Interviewer: How does the starting minibinder sit on its target, an ASCH domain-containing protein from Pseudomonadota?

Starting design: QGNWSEKDEMIFNFLIELFEQSLLLFPGMEDELVEIMKKIIEERIEDPDEREALKEYVEETGEEFRKR

Target: MQERPILFSGPMVRALLDGSKTQTRRIVAQQPTNGWAFETPPAFGRITSPHPKKDRFGAFIRRGIGTDFPQVDLIPSPFGMPGDRLWVRETWRGVVAITPPGESTELAVARYVPDQQHCRRVEFQATQPRDSEPWRPSIHMPRWASRITLEVTDVRVERLNEISDTDAAAEGWPGFTDDNSLDSMAWFSELWDSLAPPVTDWQANPWVWVVEFKRVT

The two are predicted to dock like this:
């Protein structure tokens, strides 16, 4: 069992906490090109022969099948394998004790990453009322400050547009509400396009990692 | 970062994850990947303070990977 960080934004954190989000799609950074392709259907495993990526877990890609020089390579899973864990990084801040000269101890939002032993509590933008105190970005969150740990139950590779209505709902679709009139597919495609550069947008239909998980904390 | 919108947070997370995946996949290309990310940050992030902080993070992260 290995443990890795994963970034989630406030709305996605709230969807994790309310149980509506049990999948996340993330771009495959190495989109196969130059004759490389995933198997049909995509297959996962380890290369057991001598190879720079021997014994790593990932998705197989192949090139030159049926030629004089067939090749196999692996795109390692950045999210591990079923049974591994992901610890969630989100926008956060630490609250620490300070004692100004000649005054009693009081609590304040740290404007730095505090040591665990000096941090009285951690606050999270996703679930805190707005105030004027600063937040720290997710990339600065240390492991000890994370409140959500996920267990990976499946890792797949799919074309982005292969997402089903059920899968789109599992991405954290809020349902039909005062703030959302889109069904799950429309909601997810608009969300993706609001984030992705054009080269990896919905119309580009890129390969994505699909990670399924359950919350263990 | 009281002005950090949740949409900007999502865009940032998407870009950073792409960058970090790429660093793991392409050892020896850290300088090229850092320069690509700086260009994307310059084009996509309008707030000048956020741009500078993100470029600094990308440079530091690339350097850490190079030294491994």
């Amino acid at each position: 069992m290995q443990e890795r960080p994963i970034l989630f934004s406030g709305p996605m954190v709230r969807a994790l906490l309310d149980g509506s989000k049990t999948q996340t799609r993330r771009i495959v950074a190495q989109q196969p090109t130059n004759g490389w392709a995933f198997e049909t259907p995509p297959a996962f495993g380890r290369i057991t022969s001598p190879h720079p990526k021997k014994d790593r877990f990932g998705a197989f890609i192949r090139r030159g099948i049926g030629t004089d020089f067939p090749q196999v390579d692996l795109i390692p899973s950045p999210f591990g394998m079923p049974g591994d864990r992901l610890w969630v990084r989100e926008t956060w801040r630490g609250v620490v004790a300070i004692t100004p000269p000649g005054e009693s101890t009081e609590l304040a939002v740290a404007r730095y990453v505090p040591d665990q032993q000096h941090c009285r509590r951690v606050e999270f933008q996703a679930t805190q009322p707005r105030d004027s105190e600063p937040w720290r970005p997710s990339i600065h969150m240390p492991r000890w400050a994370s409140r959500i740990t996920l267990e990976v139950t499946d890792v797949r590779v799919e074309r982005l547009n292969e997402i089903s209505d059920t899968d789109a709902a599992a991405e954290g679709w809020p349902g039909f509400t005062d703030d959302n009139s889109l069904d799950s597919m429309a909601w997810f495609s608009e969300l993706w396009d609001s984030l992705a550069p054009p080269v990896t947008d919905w119309q580009a239909n890129p390969w994505v990692w699909v990670v399924e998980f359950k919350r263990v904390t | 970062q009281g002005n950090w919108s949740e949409k900007d947070e999502m865009i940032f997370n998407f870009l950073i994850e792409l960058f970090e995946q790429s660093l793991l996949l392409f050892p020896g290309m850290e300088d090229e990947l850092v320069e690509i990310m700086k260009k994307i940050i310059e084009e996509r992030i309008e707030d000048p303070d956020e741009r500078e902080a993100l470029k600094e993070y990308v440079e530091e992260t690339g350097e850490e990977f190079r030294k491994r």

Designer: It leans mainly on its first helix. Binder Met10 and Phe14 cover a hydrophobic patch around target Leu191, Trp192 and Leu195, while binder Glu6, Glu9, Asn13, Glu17 and Gln21 supply polar contacts. Every outcome here is inferred from predicted structures, without any measurement.

Interviewer: Call the best design so far the parent. What does methionine 10 to leucine do?

Designer: The modelled interaction gets weaker. Leucine keeps target Ser9 and Leu195 but loses Pro11, Met12 and Leu191, probably for want of methionine's flexible reach.

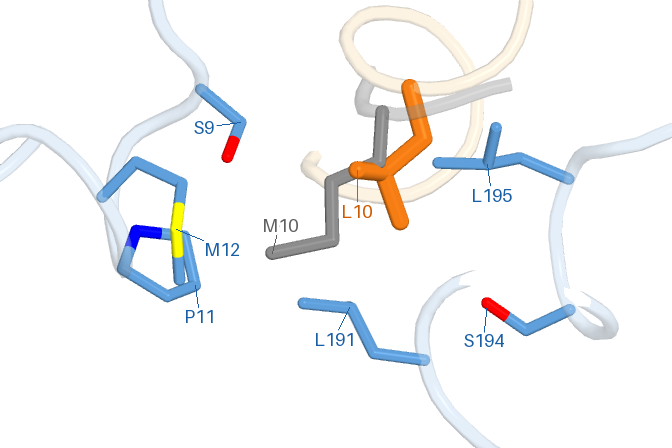
Methionine 10 (old, gray) to leucine (new, orange), with target residues including Pro11, Leu191 and Leu195 in blue. Each close-up shows one of several predicted models, with close polar atoms joined by dashes; the discussion ignores those that don't recur across predictions.

Interviewer: And glutamine 1 to glutamate?

Designer: It ties with the parent, which stays. This terminal residue only grazes target Pro134 and Trp135, and glutamate finds no lasting partner.

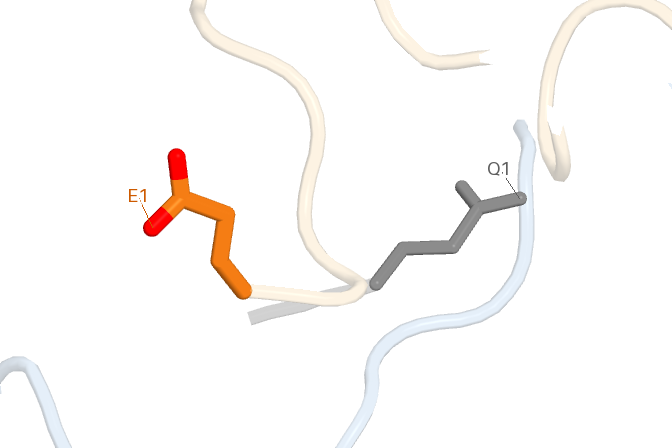
Glutamine 1 to glutamate, with the old binder overlaid on the new pose.

Interviewer: Glutamine 21 to threonine?

Designer: That candidate is far inferior by the score. Glutamine hydrogen-bonds to target Trp209 and the backbone of target Ile27 and Ala29. Threonine is probably too short to bridge them, and the binder cannot be placed reliably.

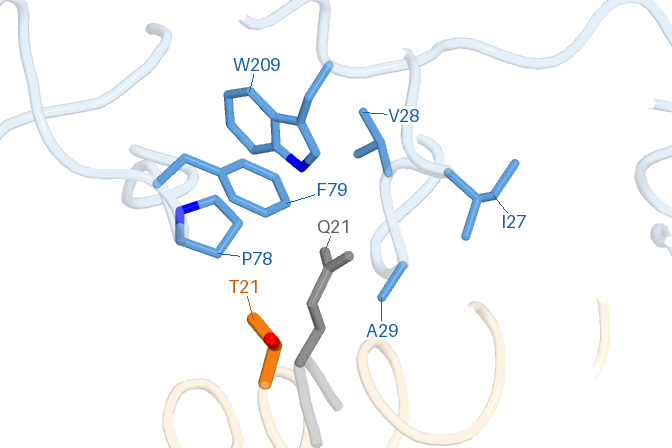
Glutamine 21 to threonine, overlaid on the parent's pose near target Ile27, Ala29 and Trp209.

Interviewer: What about isoleucine 16 to alanine with leucine 25 to asparagine?

Designer: The modelled interaction gets much stronger, and this becomes the parent. Position 16 goes from resting on target Leu7 to skimming it, while position 25 trades packing against target Gln30 for a backbone hydrogen bond with target Lys53. Either substitution, or both, could be responsible.

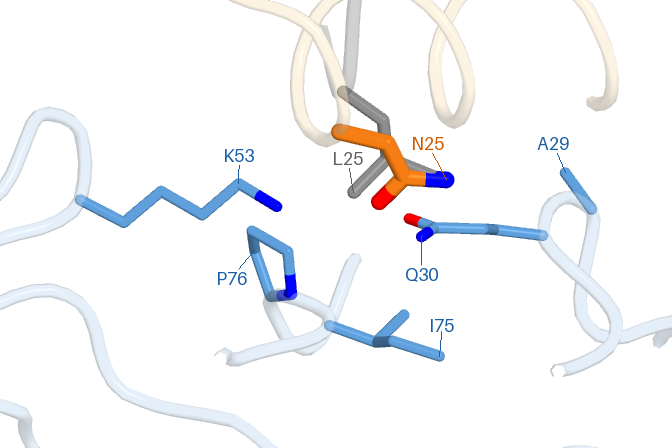
Leucine 25 to asparagine, near target Gln30 and Lys53.

Interviewer: Leucine 24 to isoleucine, plus asparagine 25 to arginine?

Designer: By the score, the pair is inferior. Position 24 loses its contact with target Pro78, and arginine lies against target Gln30 without the bond to Lys53. Either loss might matter.

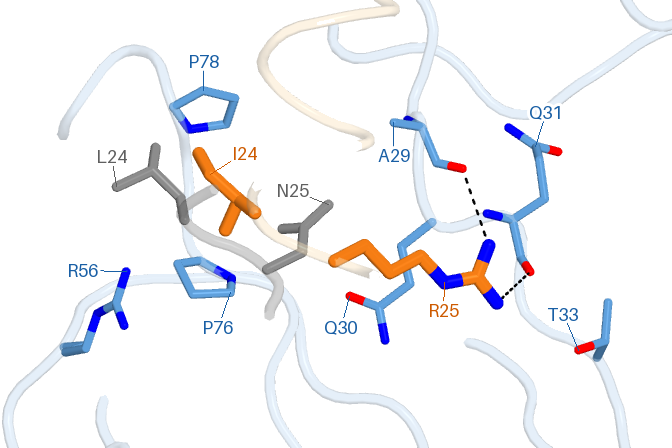
Leucine 24 to isoleucine and asparagine 25 to arginine, near target Gln30 and Pro78.

Interviewer: Glutamine 21 to tryptophan, with leucine 24 to valine?

Designer: The modelled interaction gets much weaker, and no dependable arrangement emerges. Losing glutamine's hydrogen bonds is a plausible cause, though valine may contribute.

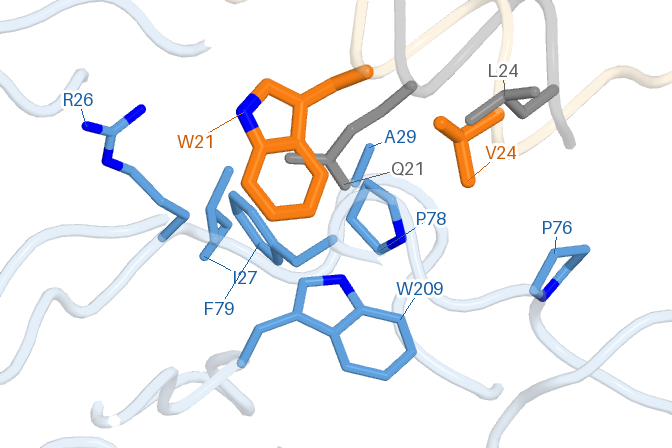
Glutamine 21 to tryptophan and leucine 24 to valine, near target Ala29, Pro78 and Trp209.

Interviewer: How about glycine 2 to lysine and phenylalanine 26 to glutamine?

Designer: The score hardly moves, so neither is kept. These loop positions lose, respectively, a faint touch on target Glu133 through Trp135 and packing against target Gln30. Those contacts seem dispensable.

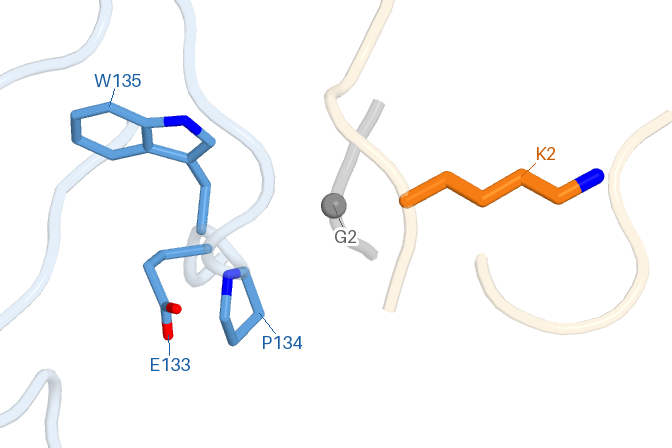
Glycine 2 to lysine, near target Glu133, Pro134 and Trp135.

Interviewer: Asparagine 13 to tyrosine, together with glutamate 17 to alanine?

Designer: This one is far inferior by the score. Tyrosine hydrogen-bonds to target Arg26, giving up asparagine's bond to target Ser138. Alanine loses both the salt bridge to target Arg26 and the packing against it and Phe79. The two effects cannot be separated here.

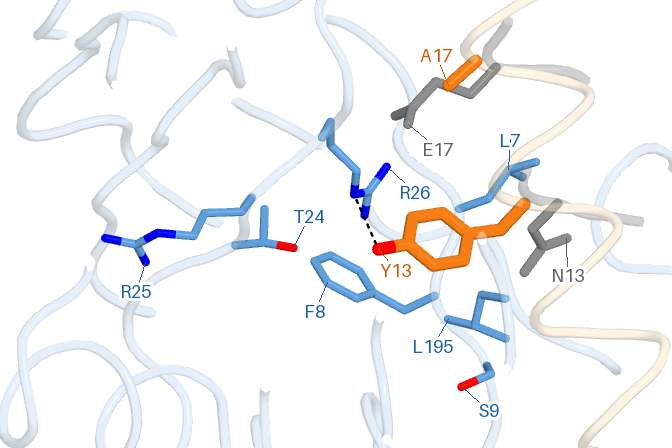
Asparagine 13 to tyrosine and glutamate 17 to alanine, near target Leu7 and Arg26.

Interviewer: Glutamate 6 to tryptophan and glutamine 21 to tyrosine?

Designer: Together they make the modelled interaction much weaker, leaving the binder's placement uncertain. The aromatic rings probably cannot replace glutamate's salt bridge to target Arg14 or glutamine's hydrogen bonds.

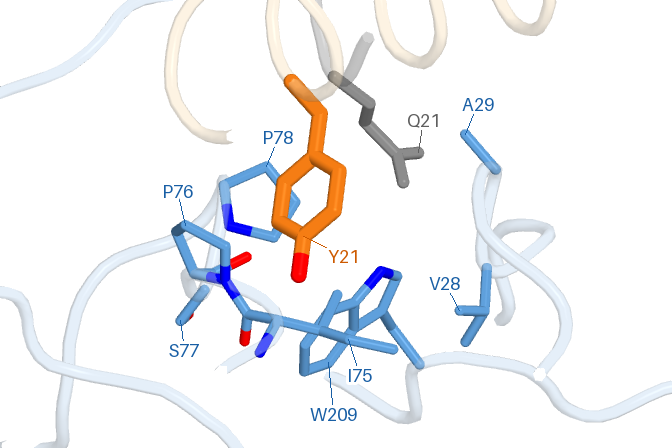
Glutamine 21 to tyrosine, overlaid on the parent's pose near target Ala29, Pro78 and Trp209.

Interviewer: What happens with glutamate 9 to tryptophan?

Designer: It is far inferior by the score, with no trustworthy fit. Glutamate hydrogen-bonds to target Thr91 and the backbone of target Gly10. A bulky indole cannot accept those bonds as a carboxylate does, which may explain the drop.

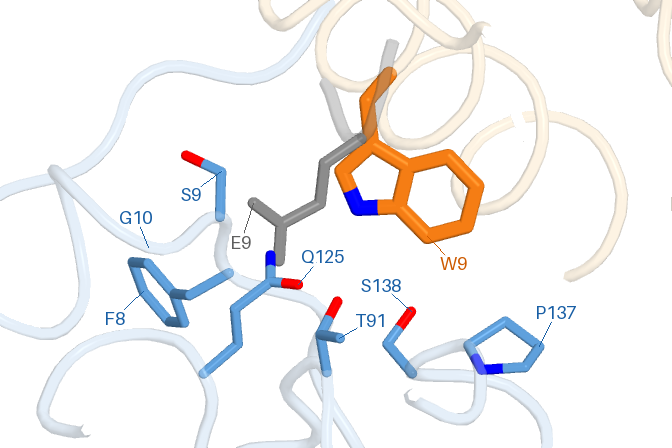
Glutamate 9 to tryptophan, overlaid on the parent's pose near target Gly10 and Thr91.

Interviewer: And leucine 24 to glutamate?

Designer: That is superior by the score and becomes the parent. Packing against target Pro78 gives way to a salt bridge with target Arg56, suggesting that this spot rewards a complementary charge. Binder Phe14 and Leu18 also regain contact with target Trp192 and Ile27, respectively.

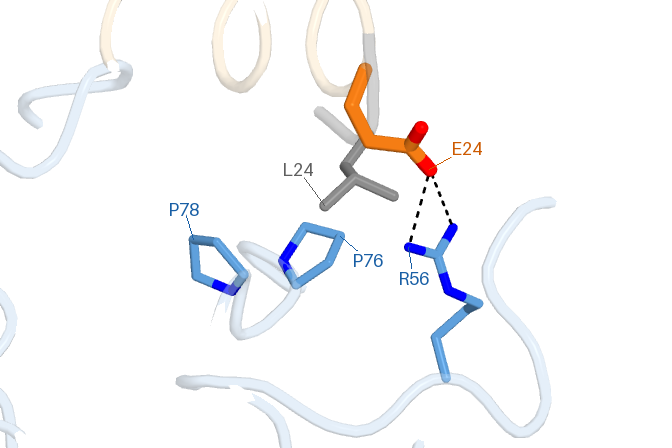
Leucine 24 to glutamate, near target Arg56, Pro76 and Pro78.

Interviewer: Glutamate 6 to arginine?

Designer: The modelled interaction gets weaker, and the binder sits differently. Its contacts from this position to target Pro11 and Arg14 disappear, plausibly because the two arginines repel.

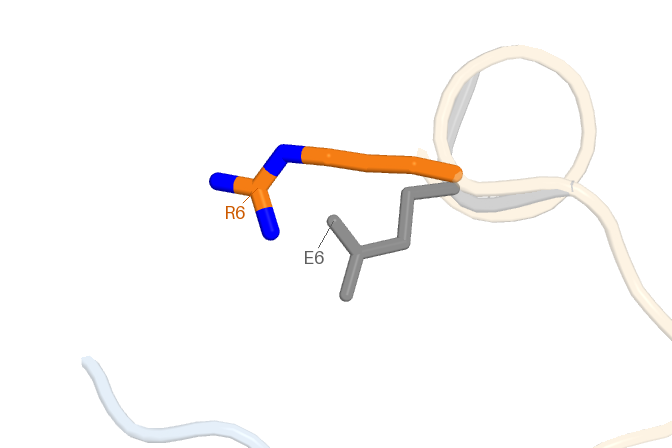
Glutamate 6 to arginine, with the old binder overlaid on the new pose.

Interviewer: Glutamate 6 to aspartate?

Designer: It is about level with the parent, so glutamate stays. Aspartate still rests on target Pro11 and pairs with target Arg130 instead of Arg14. Either acid appears to serve.

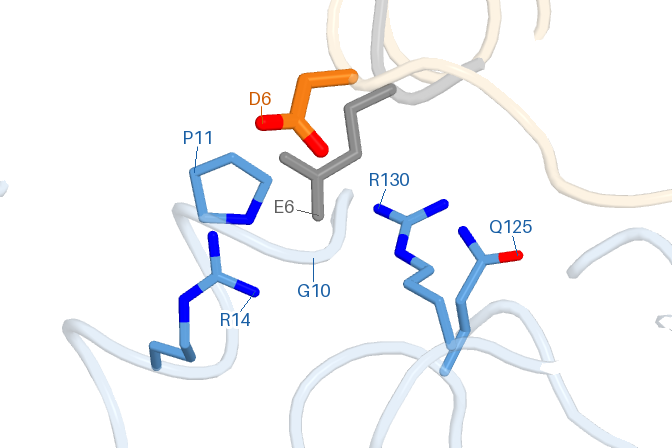
Glutamate 6 to aspartate, near target Pro11, Arg14 and Arg130.

Interviewer: What about isoleucine 11 to phenylalanine?

Designer: The candidate is inferior by the score. Isoleucine only brushes target Ser194 and Leu195, and phenylalanine holds no contact. Binder Phe14, Leu18 and Arg44 also lose contacts, although binder Glu24 gains some, so the ring may shift how the helix sits.

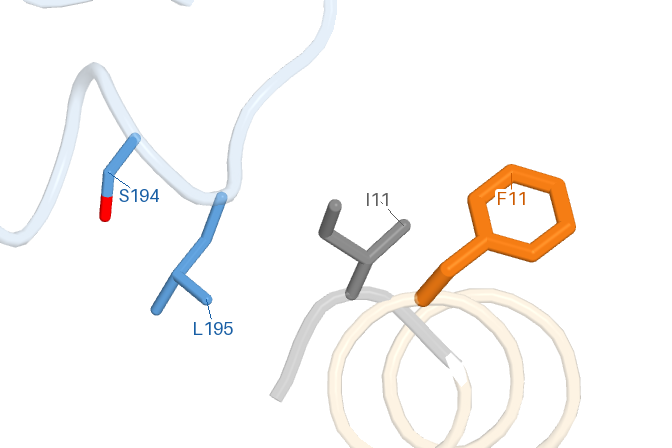
Isoleucine 11 to phenylalanine, near target Ser194 and Leu195.

Interviewer: Glycine 2 to phenylalanine, with methionine 10 to tryptophan?

Designer: The modelled interaction gets weaker. Phenylalanine engages target Trp135 and Pro137, and tryptophan hydrogen-bonds to target Ser9, but binder Phe14 comes away from target Trp192 and Ala196. The added bulk may cost more packing than it supplies.

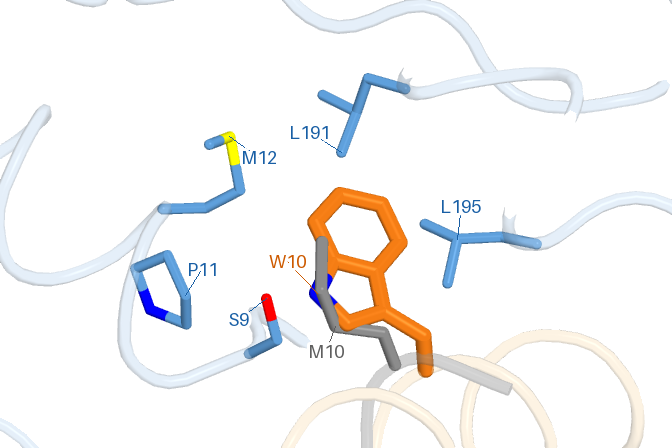
Methionine 10 to tryptophan, near target Ser9, Met12 and Leu191.

Interviewer: Glutamate 50 to leucine?

Designer: It is far superior by the score and becomes the parent. Glutamate, on the third helix, has no stable target partner, and leucine only grazes target Pro137. Binder Trp4 and Phe12 gain packing against target Arg136 and Pro137, respectively. A nonpolar neighbour may help seat them, since leucine's own contact hardly explains so large a gain.

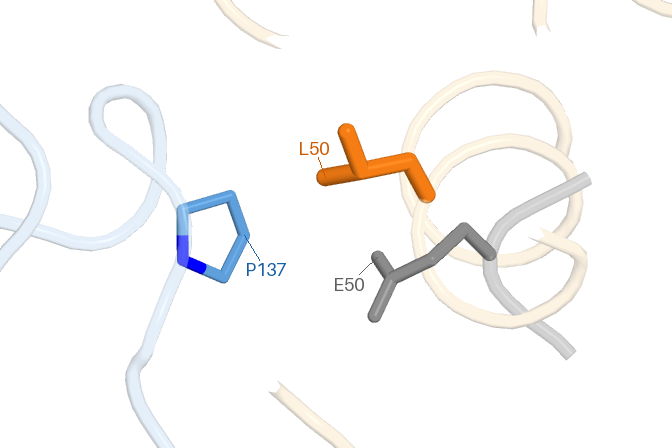
Glutamate 50 to leucine, near target Pro137.

Interviewer: Glutamate 9 to arginine, plus glutamate 17 to phenylalanine?

Designer: The modelled interaction gets much weaker, with no convincing placement. Gone are the carboxylates that engage target Gly10, Thr91 and Arg26, though each substitution's share is unknown.

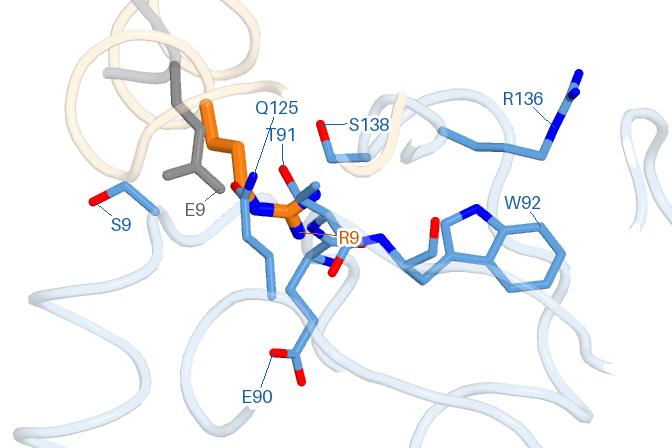
Glutamate 9 to arginine, overlaid on the parent's pose near target Ser9 and Thr91.

Interviewer: And glutamate 17 to glutamine?

Designer: The score is essentially unchanged, and the parent stays. Glutamine loses the salt bridge but still lies against target Arg26 and Phe79, suggesting that the charge is not essential here.

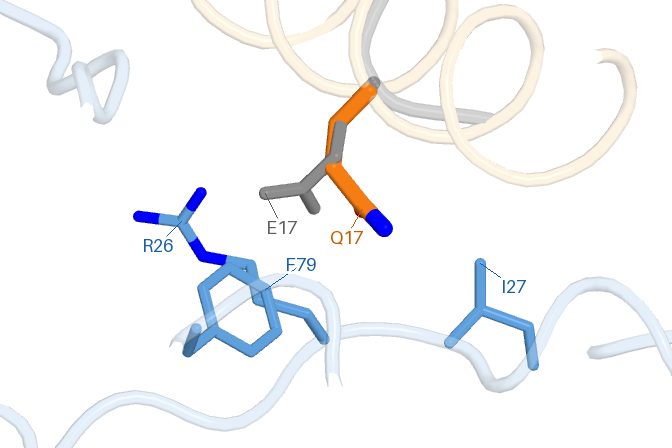
Glutamate 17 to glutamine, near target Arg26, Ile27 and Phe79.

Interviewer: Which candidate is best overall?

Designer: The one carrying isoleucine 16 to alanine, leucine 25 to asparagine, leucine 24 to glutamate and glutamate 50 to leucine. It is far superior to the start by the score, with a confidently predicted interface.

Final design: QGNWSEKDEMIFNFLAELFEQSLENFPGMEDELVEIMKKIIEERIEDPDLREALKEYVEETGEEFRKR

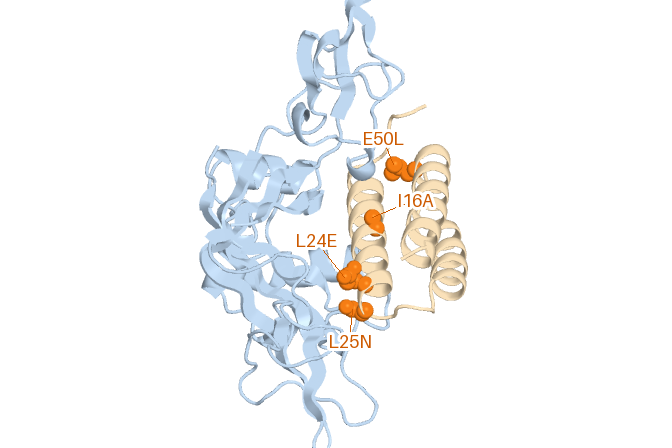
The final complex, with the target pale blue, the binder pale orange and side chains that differ from the start as orange spheres.

Interviewer: So what does this target want from a binder?

Designer: The predictions favor a helix anchored by the hydrogen bonds of Glu9 and Gln21, with flexible Met10 on the hydrophobic patch. Binder Phe14 shares that patch and Asn13 bonds to target Ser138, though neither is varied alone.

They also favor acids at binder positions 6 and 24, facing target arginines, and a side chain at 17 long enough to reach target Arg26 and Phe79. Leucine is preferred to glutamate at binder position 50, and Ala16 and Asn25 are supported only as a pair.

On the binder, they argue against replacing Glu9 or Gln21, putting a positive charge at 6, shortening the side chain at 10 or adding an aromatic ring at 11.